# Reshaping a minibinder against cytidylate kinase

The target is cytidylate kinase from Methanosphaera stadtmanae: MIITIGGLAGTGTSTTAKTLSQEINIPFISAGDVFRQMAVENNMTLLEFSEFAEGNDNIDKALDKRQAEIANNSENLIVEGRISAFFVNADYRIWLKAPDNVRAERISYREDKSLDTVKQEIAERTASERKRYMEIHDIDIDNLDIYDLIINTDTFNIESTVNIIKKCIENKK

The starting design is an 87-residue minibinder: SRMDRRKLAKFLGYVFMTPEERERLEDMSEEELEEEIREGLELLSYFLRKAKETGKFSDYMVDILTDSFVLKFTEPAREALERKRRQ

Predicted complex (target, then binder):
Amino acid sequence: MIITIGGLAGTGTSTTAKTLSQEINIPFISAGDVFRQMAVENNMTLLEFSEFAEGNDNIDKALDKRQAEIANNSENLIVEGRISAFFVNADYRIWLKAPDNVRAERISYREDKSLDTVKQEIAERTASERKRYMEIHDIDIDNLDIYDLIINTDTFNIESTVNIIKKCIENKK
Amino acid sequence: SRMDRRKLAKFLGYVFMTPEERERLEDMSEEELEEEIREGLELLSYFLRKAKETGKFSDYMVDILTDSFVLKFTEPAREALERKRRQ
């Protein structure tokens, strides 16, 4: 069983993937874990690989491809990544969303930044991210048609979100 | 202006904190945990500022590293701090 969990920053994708993994006993891999694995595969320290990835759009694409390869070689895996659903052959594709003000509050807390600073950064990053996803990955990140389940994580806390996903996977598509 | 390699390496140490290193957070005092969290957040702030100034990290990559920092370090560290405060 292959599950993808995606969402914009501040929607709770990493925490949801971790908690779901613990509750259903399926391993999860984050995009950060894949980045670390690619550094090892290239015989680089994390610092060297991070510097190698600077200004190199091919590394962003290689990360996507590597996530797909790991999933294809796995019997059971949860893949956490913003656009993983577009290139992972998954049984269930899940999108987490939240209102921009809720996302800003969560990011403000986790990064220890003023709310006004975060609101400005979200507006800038959201526009830039949409453009880069289309240019580099040929993906419209606003097109949610590929997802099997979309959950508002303002309405549902982490526990409720995970329980909804568990119920979804208990019922065959 | 280039990103300081020593600071970046230390930030990445938090981003990719091992389970063994996270277990050591439970052995820290309340004061040590507060200082560790403060230091980590200062490095995150530095990374985010420099990534924006240099434009050398994609927004995709910045999000991946930030989410890993939160998942691997600040969440476990804050949980450990809350446990210490309840004792």
């Amino acid at each position: 069983m292959i599950i993808t969990i995606g969402g914009l920053a501040g929607t709770g994708t990493s925490t949801t993937a971790k908690t779901l993994s613990q509750e259903i006993n399926i391993p999860f891999i984050s995009a950060g874990d894949v980045f670390r694995q690619m550094a090892v595969e290239n015989n680089m320290t994390l610092l060297e690989f991070s510097e190698f990835a600077e200004g190199n759009d091919n590394i962003d694409k290689a990360l996507d491809k590597r996530q797909a390869e790991i999933a294809n070689n796995s019997e059971n895996l949860i893949v956490e990544g913003r656009i993983s659903a577009f290139f992972v052959n998954a049984d269930y594709r899940i999108w987490l969303k939240a209102p921009d003000n809720v996302r800003a509050e969560r990011i403000s807390y986790r990064e220890d930044k003023s709310l006004d600073t975060v609101k400005q950064e979200i507006a800038e990053r959201t526009a830039s991210e949409r453009k880069r996803y289309m240019e580099i990955h040929d993906i419209d990140i606003d097109n949610l048609d590929i997802y099997d389940l979309i959950i508002n994580t303002d309405t549902f806390n982490i526990e409720s979100t995970v329980n909804i996903i568990k119920k979804c996977i208990e019922n065959k598509k | 202006s280039r990103m300081d390699r020593r600071k970046l390496a230390k930030f990445l140490g938090y981003v990719f904190m091992t389970p063994e290193e996270r277990e050591r957070l439970e052995d820290m005092s309340e004061e040590e945990l507060e200082e560790e969290i403060r230091e980590g957040l200062e490095l995150l702030s530095y990374f985010l500022r420099k990534a924006k100034e240099t434009g050398k990290f994609s927004d995709y990559m910045v999000d991946i590293l930030t989410d890993s920092f939160v998942l691997k370090f600040t969440e476990p560290a804050r949980e450990a701090l809350e446990r210490k405060r309840r004792q």

The site is mostly helical. On one side, the target offers nonpolar Phe35, Leu46, Leu47 and Leu63. Elsewhere it is rich in charge, with Arg82, Arg110, Lys113, Arg125 and Arg132 among acidic residues such as Glu111 and Glu129. The binder engages it through helices 1, 3 and 4 and the loop leading into helix 4.

Every structure and binding effect described here is computed, not measured. Each variant is built from and compared with the incumbent, the best design so far.

## 1. F16E and K56E

Two new glutamates, F16E in helix 1 and K56E in the loop, are computed to be strongly unfavorable. In the starting design, binder Phe16 rests against target Gly32, Phe35, Arg36 and Leu46, while binder Lys56 lies against target Glu54. The variant cannot be placed reliably. Putting charge into a largely nonpolar patch is a plausible cause, as is putting one acid beside another.

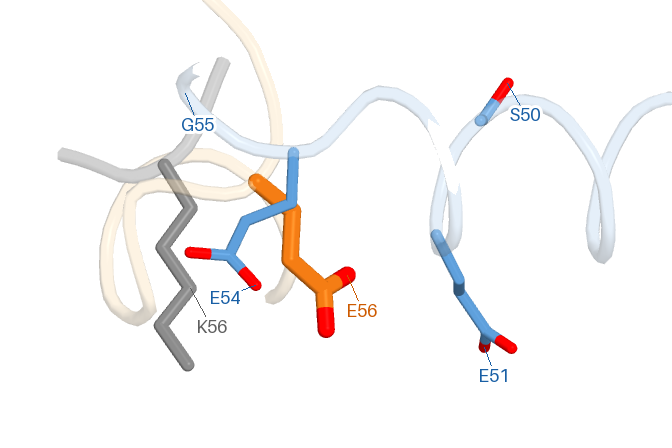
K56E near target Glu54 and Gly55, with the old side chain in gray, the new one in orange and target residues in blue. Throughout, dashed lines are the polar contacts of just the one model drawn; the text follows the consensus of the predictions, so the two can differ.

## 2. F57T and R78F

Pairing F57T in the loop with R78F in helix 4 is computed to be neutral, so the incumbent stays. Binder Thr57 only grazes target Glu54, where phenylalanine met both Ser50 and Glu54. Binder Phe78 lies against target Ser108 and Tyr109 but lacks arginine's hydrogen bond to the Tyr109 backbone. The binder also shifts, and gains and losses elsewhere may cancel.

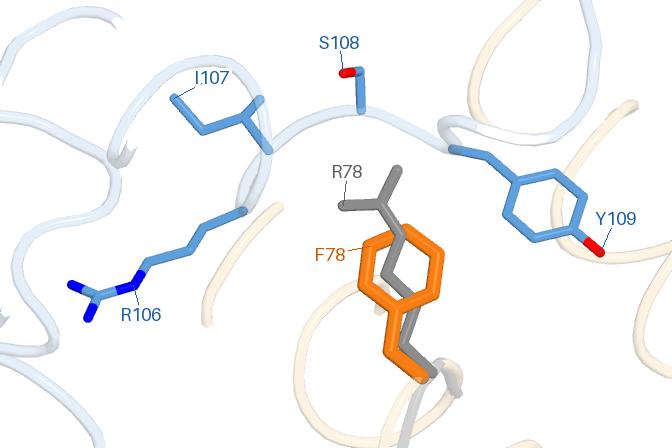
R78F beside target Ser108 and Tyr109, with the old binder overlaid on the new pose.

## 3. L44H and T66R

L44H in helix 3 and T66R in helix 4 together give a strongly unfavorable computed result. Both original side chains contact target Glu111. An arginine might seem a natural partner for that acid, but no dependable complex emerges. Crowding, or repulsion from the target's nearby basic residues, could be responsible.

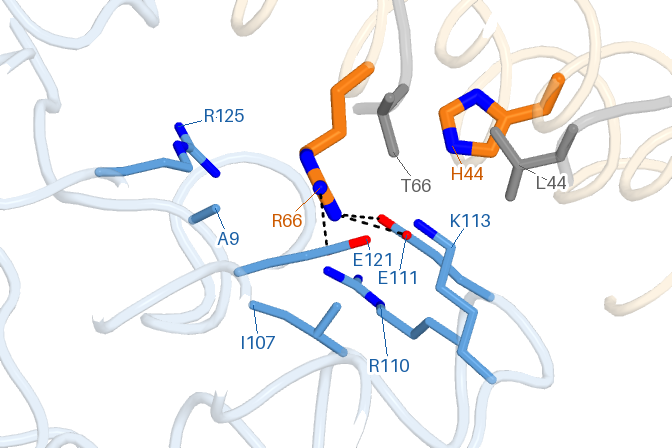
T66R and L44H around target Arg110, Glu111, Lys113 and Arg125.

## 4. L48E and L65W

The variant with L48E in helix 3 and L65W in helix 4 is computed to be favorable and becomes the incumbent. Binder Leu48 leaned on target Glu111; Glu48 remains near that like charge but forms a salt bridge with target Lys113. Binder Leu65 scarcely reached target Phe35, whereas the larger Trp65 settles against Phe35 and Ser50. Either the charge pair or the fuller packing could supply the gain.

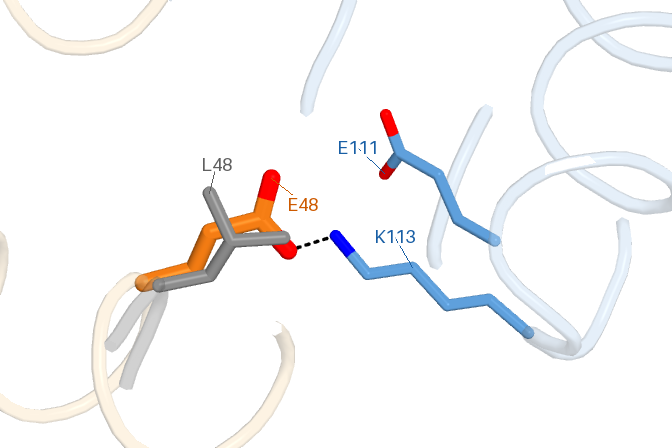
L48E with target Glu111 and Lys113.

## 5. L41E and Y60N

Combining L41E in helix 3 with Y60N in helix 4 is computed to be highly unfavorable. The variant's placement is uncertain, leaving only the old contacts as clues. Binder Leu41 sits against target Glu111 and Asp112, unpromising neighbors for another acid. Binder Tyr60 spans target residues including Leu63 and Tyr133 and hydrogen-bonds to Asp64, a surface that a small, polar asparagine probably covers poorly.

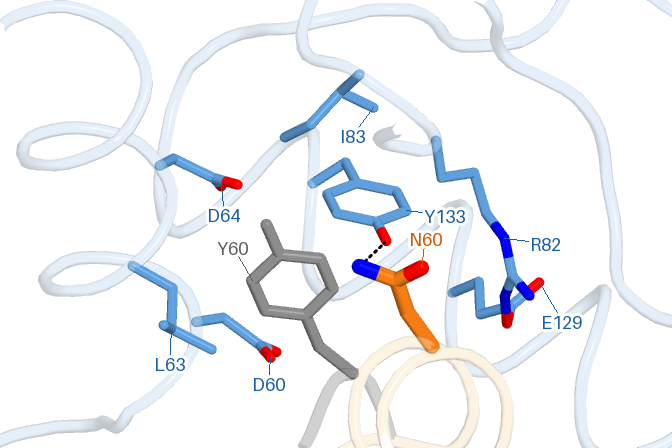
Y60N among target Asp60, Leu63, Asp64 and Tyr133.

## 6. L41F and F57Y

L41F in helix 3 and F57Y in the loop are computed to be favorable, and both carry forward. Binder Phe41 keeps leucine's contacts with target Glu111 and Asp112 and extends to Arg110. Binder Tyr57 meets target Glu54 just as phenylalanine did, and a salt bridge from binder Lys52 to target Glu124 disappears. The broader, uncharged surface of Phe41 is a tempting explanation, but neither substitution is tested alone.

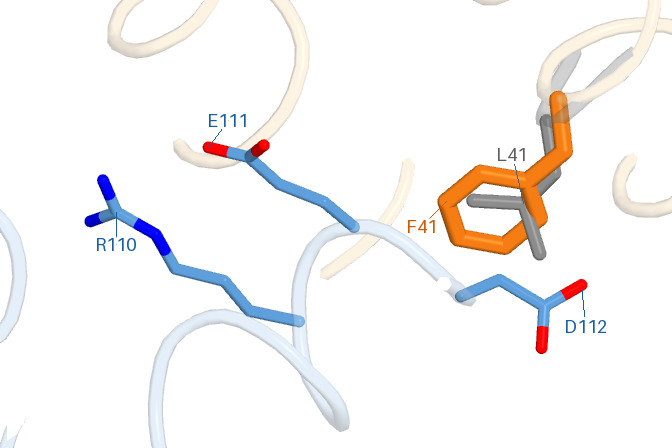
L41F alongside target Arg110, Glu111 and Asp112.

## 7. V70A

Trimming a helix 4 side chain with V70A makes essentially no computed difference and is not kept. Binder Ala70 still contacts target Arg110, suggesting that valine's extra bulk is dispensable. New salt bridges elsewhere, including binder Glu48 to target Arg125, bring no net benefit.

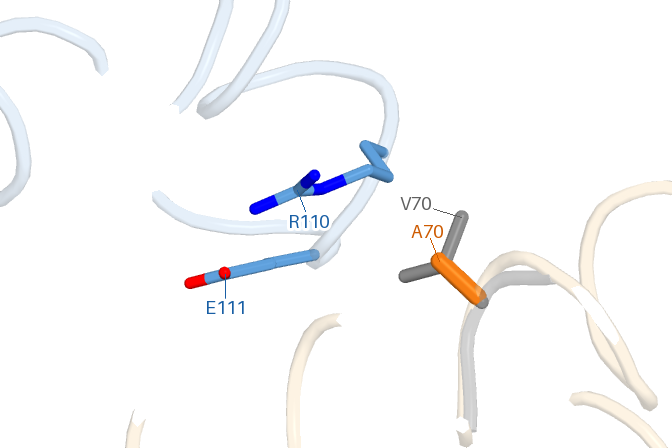
V70A next to target Arg110 and Glu111.

## 8. E75V

Farther along helix 4, E75V is computed to be neutral, and the incumbent stands. Binder Glu75 forms a salt bridge with target Lys18, while Val75 finds no lasting partner. Binder Leu71 now contacts that lysine, which may compensate, or the bridge may simply contribute little.

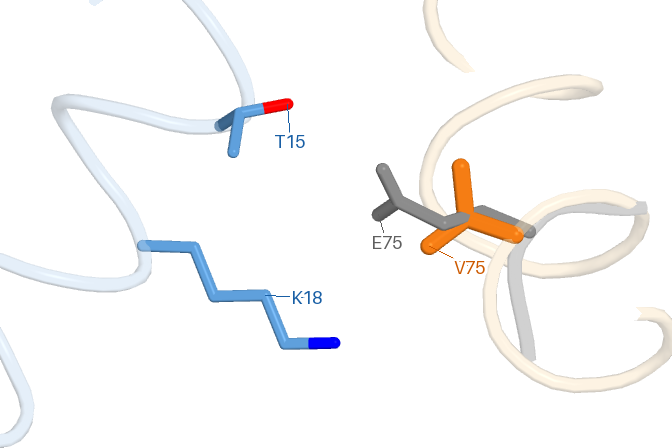
E75V with target Thr15 and Lys18.

## 9. K56A

The loop substitution K56A is computed to be slightly favorable and is retained. Like lysine, binder Ala56 touches target Glu54 and hydrogen-bonds to Gly55, backbone to backbone, so the long side chain appears unnecessary. The small gain may come from contacts added elsewhere, such as binder Ala9 with target Leu47 and binder Tyr57 with target Ser50.

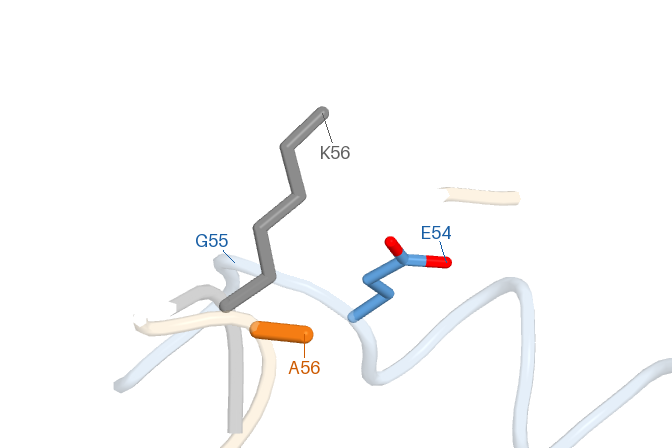
K56A beside target Glu54 and Gly55.

## 10. W65F

A smaller aromatic in helix 4, W65F, is computed to be favorable, giving a new incumbent. Binder Phe65 keeps tryptophan's contact with target Phe35 and gives up Ser50. The contacts alone do not explain the improvement, though a single ring may fit more comfortably.

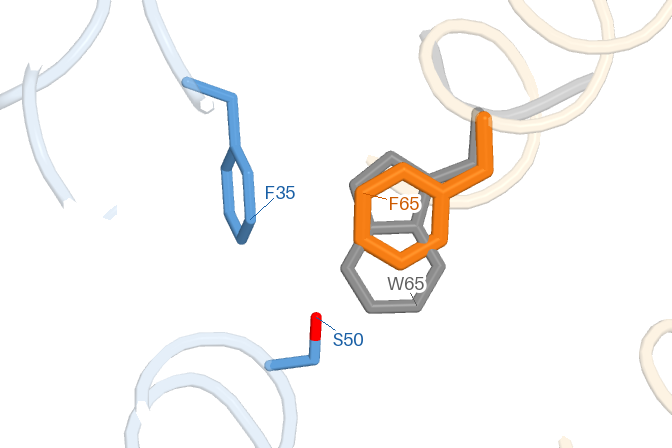
W65F with target Phe35 and Ser50.

## 11. F16Q and M17Q

For F16Q in helix 1 and M17Q just beyond it, the computed effect is unfavorable. Binder Gln16 retains target Leu46 but loses Gly32, Phe35 and Arg36, including a hydrogen bond from its backbone to Arg36. Binder Met17 only brushed that arginine, and Gln17 makes no consistent contact. Losing the ring is the likelier cause, in line with variant 1, although neither variant isolates it.

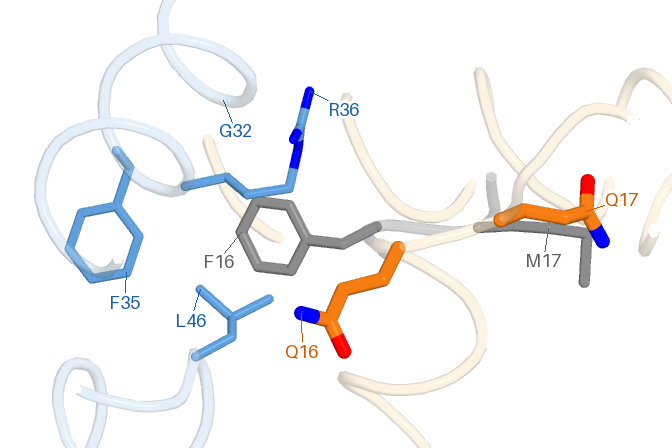
F16Q and M17Q near target Gly32, Phe35, Arg36 and Leu46.

## 12. M3K and D63W

M3K near the N-terminus, together with D63W in helix 4, is computed to be severely unfavorable. No trustworthy binding geometry results. In the incumbent, binder Met3 hardly reaches target Glu54, but binder Asp63 forms salt bridges with target Arg82 and Arg125. Replacing that compact acid with a bulky, neutral ring probably does most of the damage.

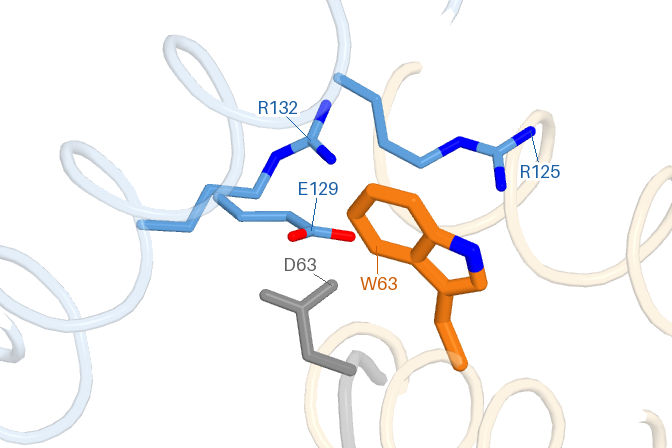
D63W near target Arg125, Glu129 and Arg132, with the old binder overlaid on the new pose.

## 13. S58D and Y60I

S58D in the loop and Y60I in helix 4 are computed to be modestly favorable, and both join the incumbent. Binder Asp58 trades serine's hydrogen bond to target Asp60 for a salt bridge with Arg132, while staying close to the acid. Binder Ile60 leaves tyrosine's partners, target Asp60 and Asp64, for Glu129, Arg132 and Tyr133. Read alongside variant 5, this suggests that nonpolar bulk matters more at binder position 60 than the hydroxyl does, though both variants carry a second substitution.

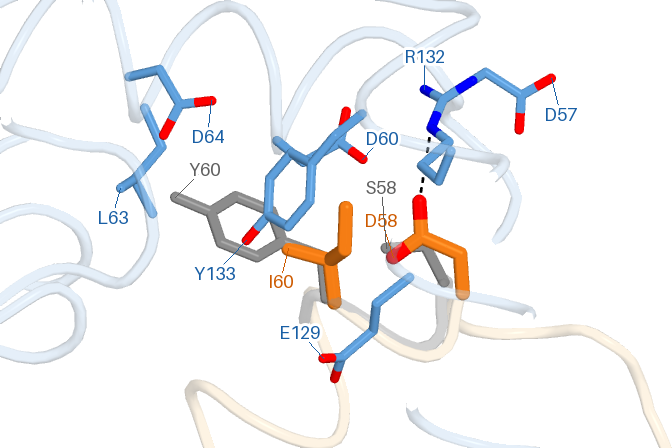
Y60I and S58D among target Asp60, Asp64, Glu129, Arg132 and Tyr133.

## 14. F65V and E75Q

Two helix 4 substitutions, F65V and E75Q, are computed to be strongly unfavorable. Binder Val65 no longer holds contact with target Phe35. Binder Gln75 loses the salt bridge to target Lys18, and the hydrogen bond to Thr15 fades to a glancing touch. Because removing the same glutamate was neutral in variant 8, suspicion falls mainly on the missing ring.

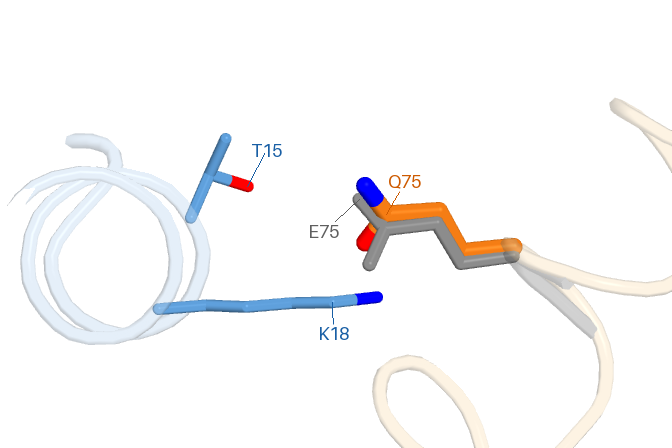
E75Q beside target Thr15 and Lys18.

## 15. L12V

In helix 1, L12V is computed to be about neutral and is not adopted. Binder Leu12 contacts target Leu47 and Ser50, whereas Val12 meets Leu46, and the binder's N-terminus loses its hydrogen bonds to target Glu54. This nonpolar patch seems to accept either side chain.

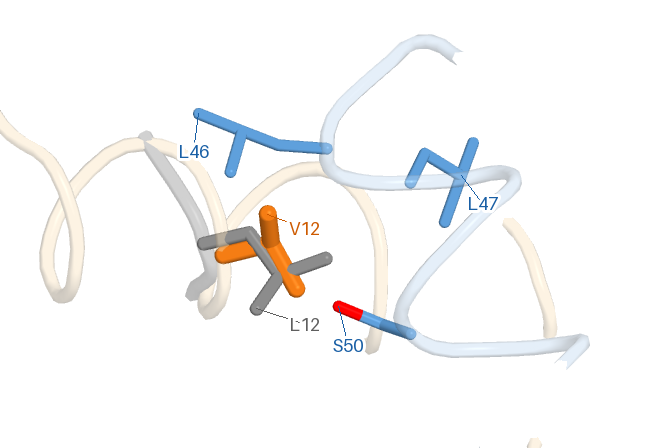
L12V with target Leu46, Leu47 and Ser50.

## What this target wants from a binder

The best design is variant 13, which carries L41F, L48E, K56A, F57Y, S58D, Y60I and L65F and is computed to be far more favorable than the start.

Its sequence is: SRMDRRKLAKFLGYVFMTPEERERLEDMSEEELEEEIREGFELLSYFERKAKETGAYDDIMVDIFTDSFVLKFTEPAREALERKRRQ

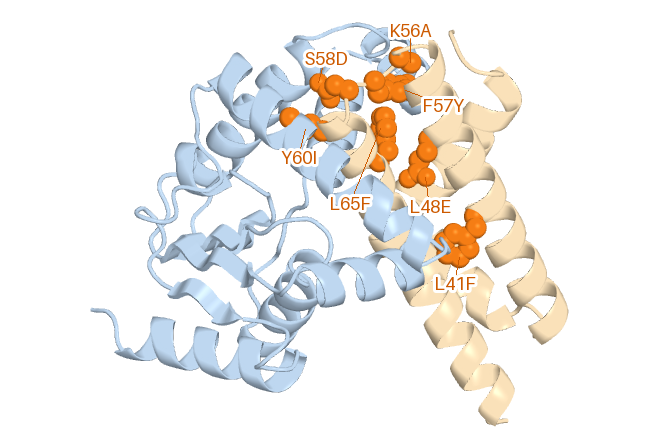
The final complex, with the target in pale blue, the binder in pale orange and side chains that differ from the start as orange spheres.

The predictions favor aromatic rings around target Phe35, supplied by binder positions 16 and 65. The evidence is clearest at 65, where phenylalanine beats tryptophan in a direct comparison. Variants with valine there, or a polar residue at 16, fare poorly.

Across the charged region, they favor binder acids within reach of target bases: Asp63 with Arg82 and Arg125, Glu48 with Lys113, and Asp58 with Arg132. Uncharged packing appears to suit binder Phe41, Leu44 and Thr66 around target Glu111, and binder Ile60 near target Tyr133. These preferences are inferred from paired substitutions.

Alanine suffices at binder position 56, where the backbone makes the hydrogen bond, and positions 12, 70 and 75 each tolerate a smaller nonpolar residue. The predictions argue chiefly against removing the rings beside target Phe35, replacing binder Asp63 with neutral bulk, and introducing charge where neutral side chains already fit unless an opposite charge can pair with it.